The target was alpha-D-ribose 1-methylphosphonate 5-triphosphate synthase subunit PhnG.

Target sequence: MTGARDSDTLSTLARAEAARIKEFAETLLAALPGVTVLHSRTGLVMVPMRDTAGGTSFHLGEVLVSEAHVRRDGVEGYGMRRGRDLEAAMAMALVDLALASGVEAARCRAFCDDEAARQAACDRDTLRRVEATRIDMETF

Starting minibinder: HHERNLYVVRREVRNADGSEGTLIKVIDDDDNMTFIYVAAKDKYTEKFKDGKLIVTVIVDGKPVIHIFNAEVPN

In silico complex, binder last:
Amino acid sequence: MTGARDSDTLSTLARAEAARIKEFAETLLAALPGVTVLHSRTGLVMVPMRDTAGGTSFHLGEVLVSEAHVRRDGVEGYGMRRGRDLEAAMAMALVDLALASGVEAARCRAFCDDEAARQAACDRDTLRRVEATRIDMETF
Amino acid sequence: HHERNLYVVRREVRNADGSEGTLIKVIDDDDNMTFIYVAAKDKYTEKFKDGKLIVTVIVDGKPVIHIFNAEVPN
């Protein structure tokens, strides 16, 4: 199981509440000696723009992201989150590294499960609000 | 009625077994990032069709399909 990555877990970590993932990652540090930081930076990612009525297609627009890439004992961990919060991106990278390394695996899984449950509840509430707004606008 | 901007960012990451997998990140306007992990032994494709981004990953010979809507109905 060591070295396996899971798409849903990474997506959950990227959406995790910043304060919660930072606090959790701090509890992992003692179990992850010898981490090397390959990258810790903010950056811009091109956001495709919708084609205009004038027939000109352009991709103008950038999303600010924070990126962290770490390595320990040849295993790499990665974090990317929207915004300027480098510490949250680093926290994501450390949790990813711990999972990929089999370090504190039960605790990391529990954290991810808790965050996934919170995000699922939030997504359900958002969908209800969007549907209510759409019904009003359709005037039926 | 809202248009959704989607795009793909790719990075390679090393696993404990020494292999390098690919992280595909799909970013939208609502600060959602969806990660799709593709192991080194697996293959993937990306296609835009009918207002959708379709990312297909072949895992152990079976397709795993991820669909992202780039447009929403009026």

All structures and outcomes here were predicted by computation, and none was measured in an experiment.

## Trial 1: N32G and N74T

The binder with N32G and N74T was a weaker predicted hit than the starting design, which remained the incumbent. Binder N32, in strand 3, had only grazed target R15, and the C-terminal N74 had no lasting contact. The variant could not be placed reliably on the target. Glycine may have loosened the strand, but the two changes were not separated.

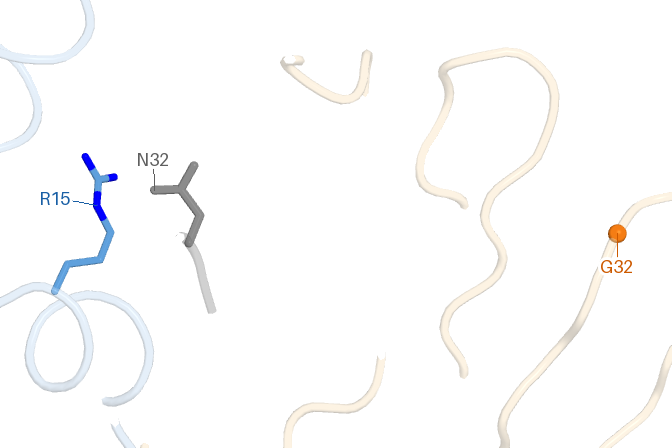
N32G near target R15, with the variant laid onto the earlier design's pose, the old side chain in gray, the new in orange and the target in blue. The close-ups each come from a single predicted structure, whose polar contacts are dashed; the discussion ignores those that don't recur across predictions.

## Trial 2: F35L

With F35L in place, the binder was predicted to underperform the incumbent. In strand 3, F35 had rested against target L10, A14, Y78 and M92, while its backbone hydrogen-bonded to target S11. The leucine variant had no trustworthy bound structure, so blaming the loss of the ring's contacts was only an inference. The change was dropped.

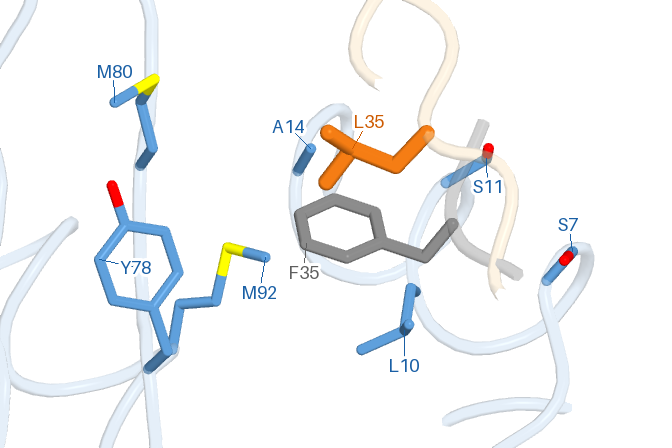
F35L among target S7, L10, S11, A14, Y78, M80 and M92.

## Trial 3: K25F

Against the incumbent, K25F won on predicted binding by a wide margin. In strand 2, K25 had hydrogen-bonded to target Y78 and lain against both Y78 and M80. F25 kept only the M80 contact, the binder shifted, and binder M33 lost its own contact with M80. Since no contacts were added, the gain plausibly came from replacing a charge, which is costly to bury, with a nonpolar ring on a largely hydrophobic patch. This variant became the incumbent.

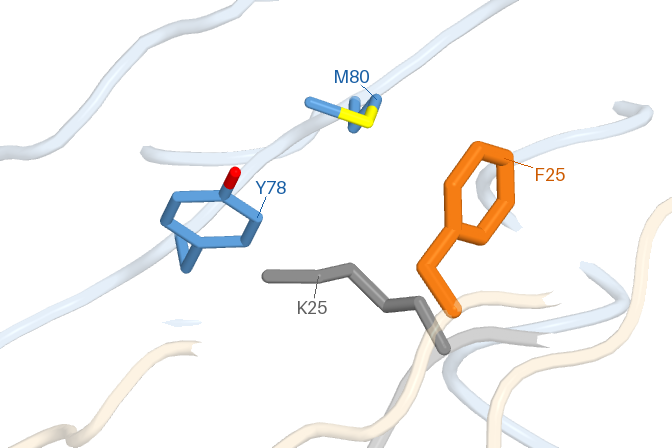
K25F beside target Y78 and M80.

## Trial 4: F35V and V72E

With F35V and V72E together, computed binding improved greatly. Binder V35 gave up the ring's contacts with target A14, Y78 and M92, but sat against L10 and S11 and kept the backbone hydrogen bond to S11. In the binder's C-terminal loop, V72 had touched target R50, whereas E72 had no regular partner. Binder M33 regained target M80, and binder N5 formed a hydrogen bond to the backbone of target L60.

Beta-branched valine favors strands and may have fitted better against the target helix, while glutamate may have suited an exposed tail. Neither could be credited alone, and both were carried forward.

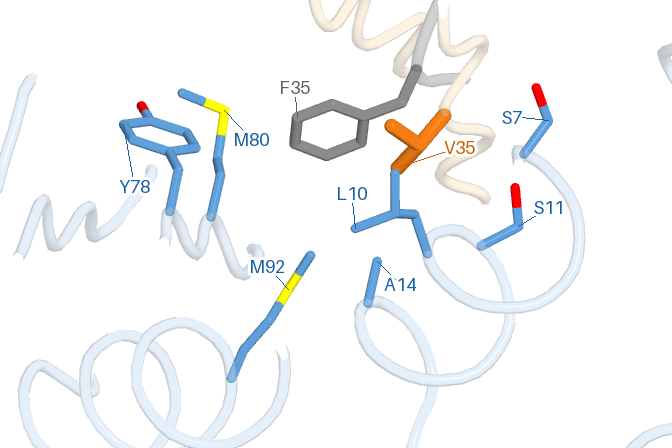
F35V among target S7, L10, S11, A14, Y78, M80 and M92.

## Trial 5: N15D

The binder with N15D was predicted to be a comparable hit to the incumbent. At this strand 1 position, a hydrogen bond to target R5 became a salt bridge, and binder V13 picked up target E76 and G77. The charge pairing may only have repaid the cost of stripping water from aspartate. The incumbent stayed.

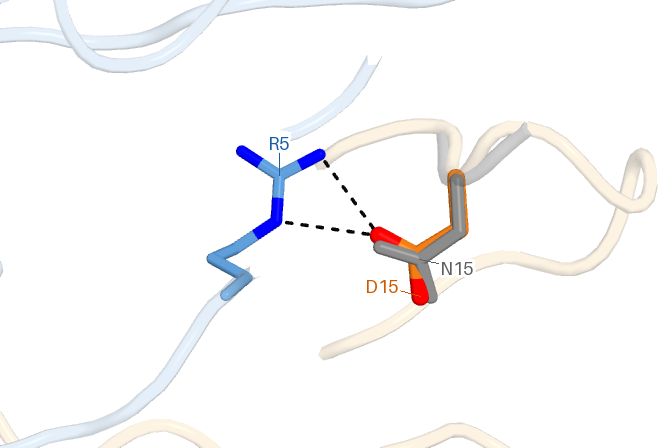
N15D next to target R5.

## Trial 6: E20I

With E20I in place, the modelled binder appeared to match the incumbent, and the change was not kept. Neither side chain at this strand 2 position engaged the target consistently. The bond from binder N5 to target L60 disappeared without evident cost, suggesting that it contributed little.

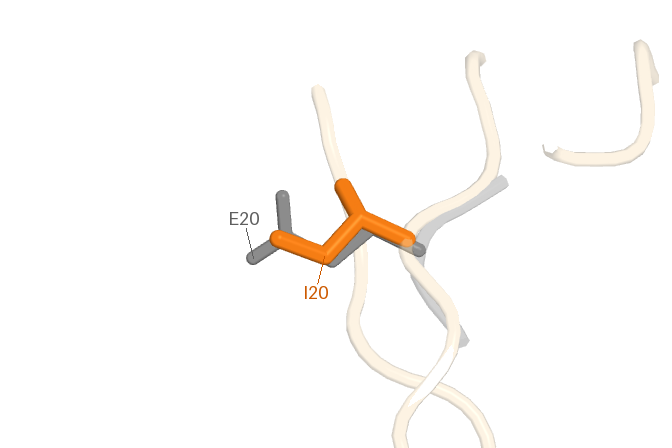
E20I, with no target residue near enough to be drawn.

## Trial 7: N15D and E20I

Against the incumbent, N15D with E20I likely tied on predicted binding. Binder D15 again paired with target R5, I20 found no partner, and binder N5 lost its bond to target L60. Two individually neutral changes thus stayed neutral together, and neither was adopted.

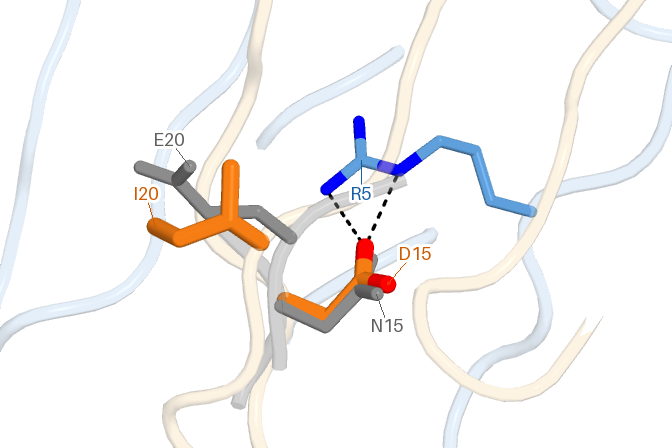
N15D and E20I, shown with target R5.

## Trial 8: V35L and A70Q

With V35L and A70Q, predicted binding suffered badly, and both were discarded. Like valine, binder L35 touched target L10 and S11 and kept the backbone bond to S11. Loop position 70 had no stable contact before or after. Binder M33 lost its packing against target R82, and binder N5 its bond to target L60.

These small differences did not readily explain so large a drop. Leucine at 35 had now appeared in two losing variants, so its shape or weaker strand preference was the likelier cause, although A70Q could not be excluded.

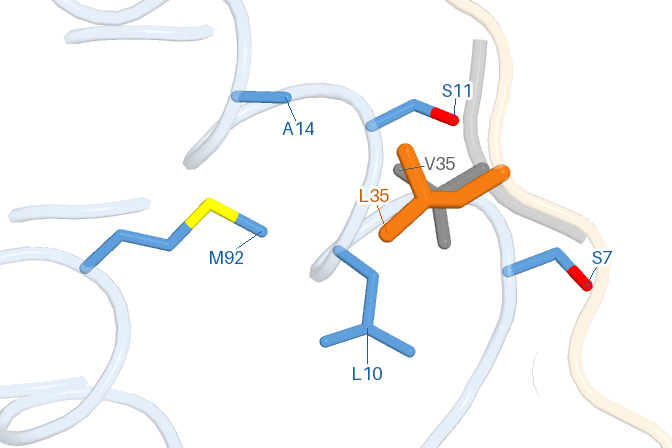
V35L among target S7, L10, S11, A14 and M92.

## Trial 9: N15D and E20T

The binder with N15D and E20T was computed to be about as strong a hit as the incumbent. D15 formed its salt bridge with target R5, and T20 remained unengaged. The binder moved, its V13 reaching target E76 and G77 and its N5 releasing target L60. Position 20 seemed indifferent to charged, hydrophobic or polar side chains, and the incumbent was retained.

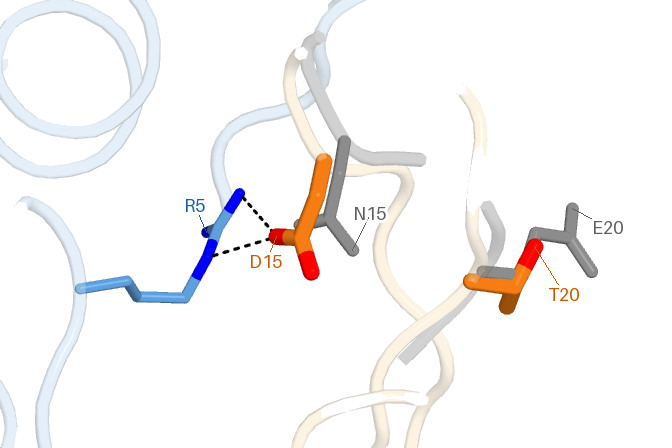
N15D and E20T, shown with target R5.

## Trial 10: K62E and P73D

With K62E and P73D in place, the binder was expected to match the incumbent. Neither position, in strand 6 and the C-terminal loop respectively, held a persistent target contact before or after, and binder N5 again lost its bond to target L60. Extra negative charge here seemed to matter little, and the pair was set aside.

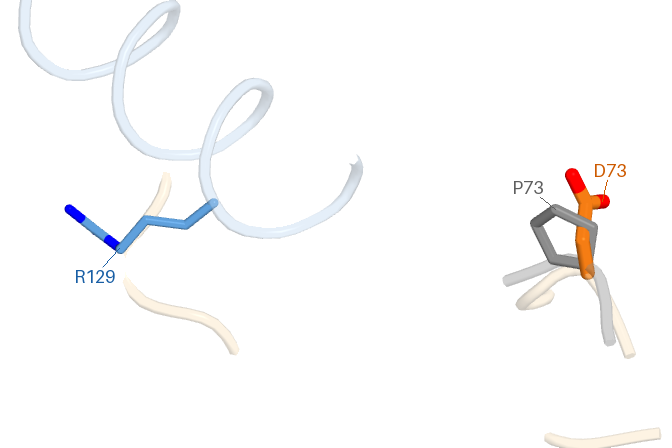
P73D, shown with target R129.

## Trial 11: E12M and I67V

Against the incumbent, E12M with I67V roughly tied on modelled binding. In strand 1, M12 only brushed target H69 and E76, as glutamate had, and position 67 in strand 6 stayed out of steady contact. The binder shifted and its D31 settled against target R82. Both changed sites were probably too peripheral to matter, and neither change was kept.

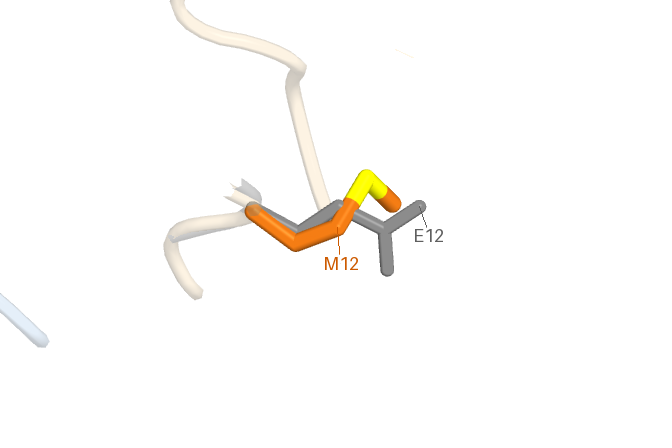
E12M, with no target residue close enough to appear.

## Trial 12: N69P

With N69P, predicted binding was essentially unaffected. Binder N69, in strand 6, had no regular partner, and proline merely skimmed target T133 in a shifted arrangement lacking the bond from binder N5 to target L60. Proline often disrupts strands, but may have been tolerated because this one ended there. The incumbent stood.

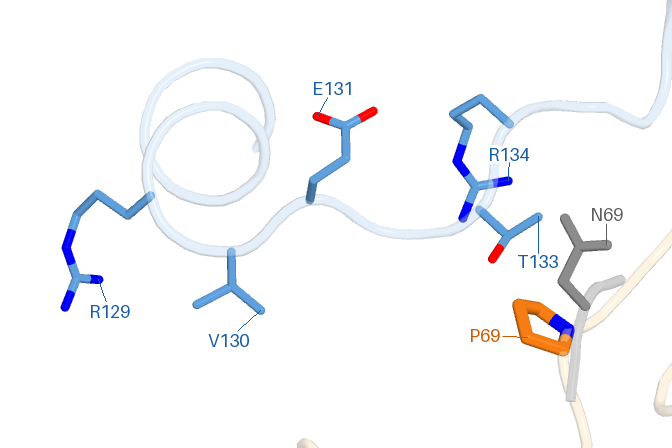
N69P near target R129, V130, E131, T133 and R134.

## Trial 13: R11M and L23M

The binder with R11M and L23M was a comparable predicted hit and did not replace the incumbent. In strand 1, R11 had formed a salt bridge with target E67 and both touched and hydrogen-bonded to Y78, but lay near the like charge of target R41. M11 kept only the Y78 packing. In strand 2, M23 retained leucine's Y78 contact and added target R5 and L10, and binder Y37 also reached L10. Reduced repulsion and extra packing may have offset the lost polar bonds.

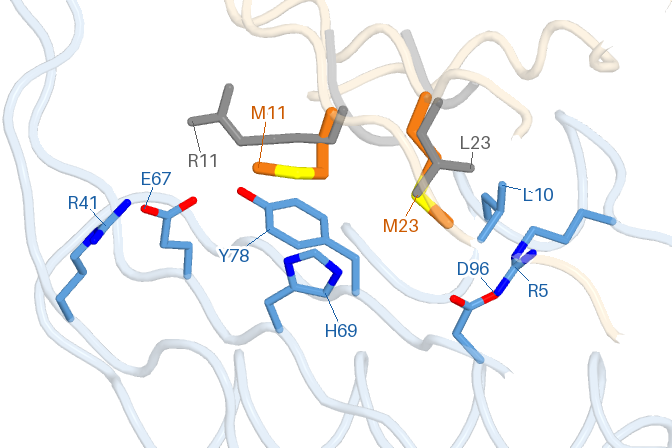
R11M and L23M among target R5, L10, R41, E67, H69, Y78 and D96.

## Trial 14: F25Y and I65W

With F25Y and I65W in place, the binder appeared to match the incumbent in the prediction. The incumbent's F25 lay against target Y78 and M80, and Y25 added M92. In strand 6, where I65 had been unengaged, W65 touched target I135 and F140 and made a backbone-to-backbone hydrogen bond with I135. Binder E3 also gained a salt bridge to target R50. The contacts did not explain why a broader interface brought no gain, and neither change was carried forward.

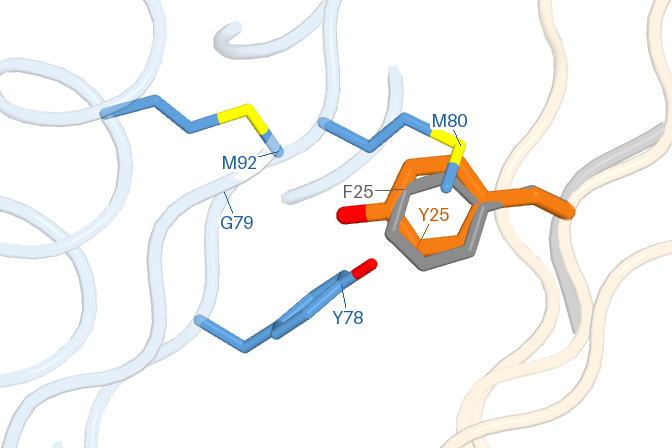
F25Y beside target Y78, G79, M80 and M92.

## Trial 15: R14W and Y37H

Against the incumbent, R14W with Y37H lost on predicted binding and was rejected. In strand 1, W14 preserved arginine's packing and backbone hydrogen bonds with target E76, adding a backbone bond to target R5. In strand 3, H37 kept tyrosine's contacts with target R5 and S7 and also bonded to the R5 backbone. Binder V13 gained target Y78, while binder N5 lost its bond to target L60.

The contacts gave no clear reason for the loss. Removing a positive charge beside target E76 or shrinking the ring against R5 could each have contributed.

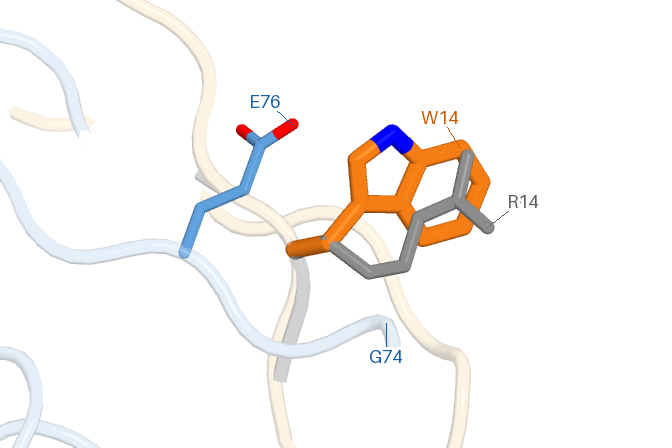
R14W near target G74 and E76.

## Trial 16: V13I

With V13I, computed binding was about the same. In strand 1, V13 had touched only target R5, while isoleucine also reached E76, G77 and Y78. Binder N5 lost its bond to target L60. The extra methyl group apparently found room but added little, so the incumbent was kept.

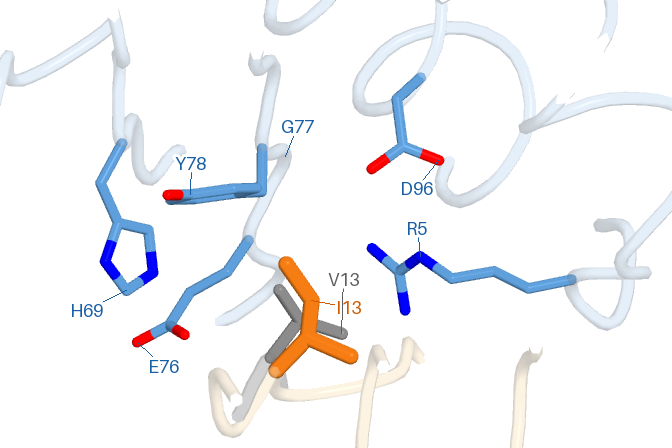
V13I among target R5, H69, E76, G77, Y78 and D96.

## The best design

The best design was that of trial 4, carrying K25F, F35V and V72E. It was predicted to bind far better than the start, with a confidently modelled interface.

Final sequence: HHERNLYVVRREVRNADGSEGTLIFVIDDDDNMTVIYVAAKDKYTEKFKDGKLIVTVIVDGKPVIHIFNAEEPN

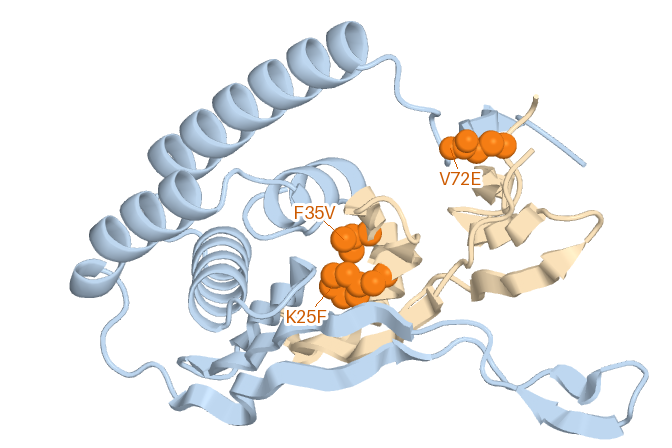
The whole final complex, with the target in pale blue, the binder in pale orange and side chains differing from the start as orange spheres.

## What the predictions favored

The binder's first three strands carried most of the interface. The clearest preference was for an uncharged aromatic ring at position 25, over target Y78 and M80. Nonpolar packing surrounded it: binder Y7 on target V45, V47 and V63, binder V9 on V45 and M80, binder L23 on Y78, and binder M33 on A14 and M80 to R82. At position 35, facing target L10 and S11, the predictions favored compact, beta-branched valine, though its benefit was never separated from that of V72E.

Polar contacts completed the site. Binder R11 paired with target E67 and binder D31 with target R82, the backbones of binder R14 and Y37 bonded to target E76 and S7 respectively, and either asparagine or aspartate at 15 suited target R5. The R11 salt bridge was dispensable, at least alongside L23M.

The predictions argued against lysine at 25, leucine at 35, and the pairs N32G with N74T and R14W with Y37H. Simply adding contacts, whether at position 13 or toward the target's C-terminus, brought no predicted gain.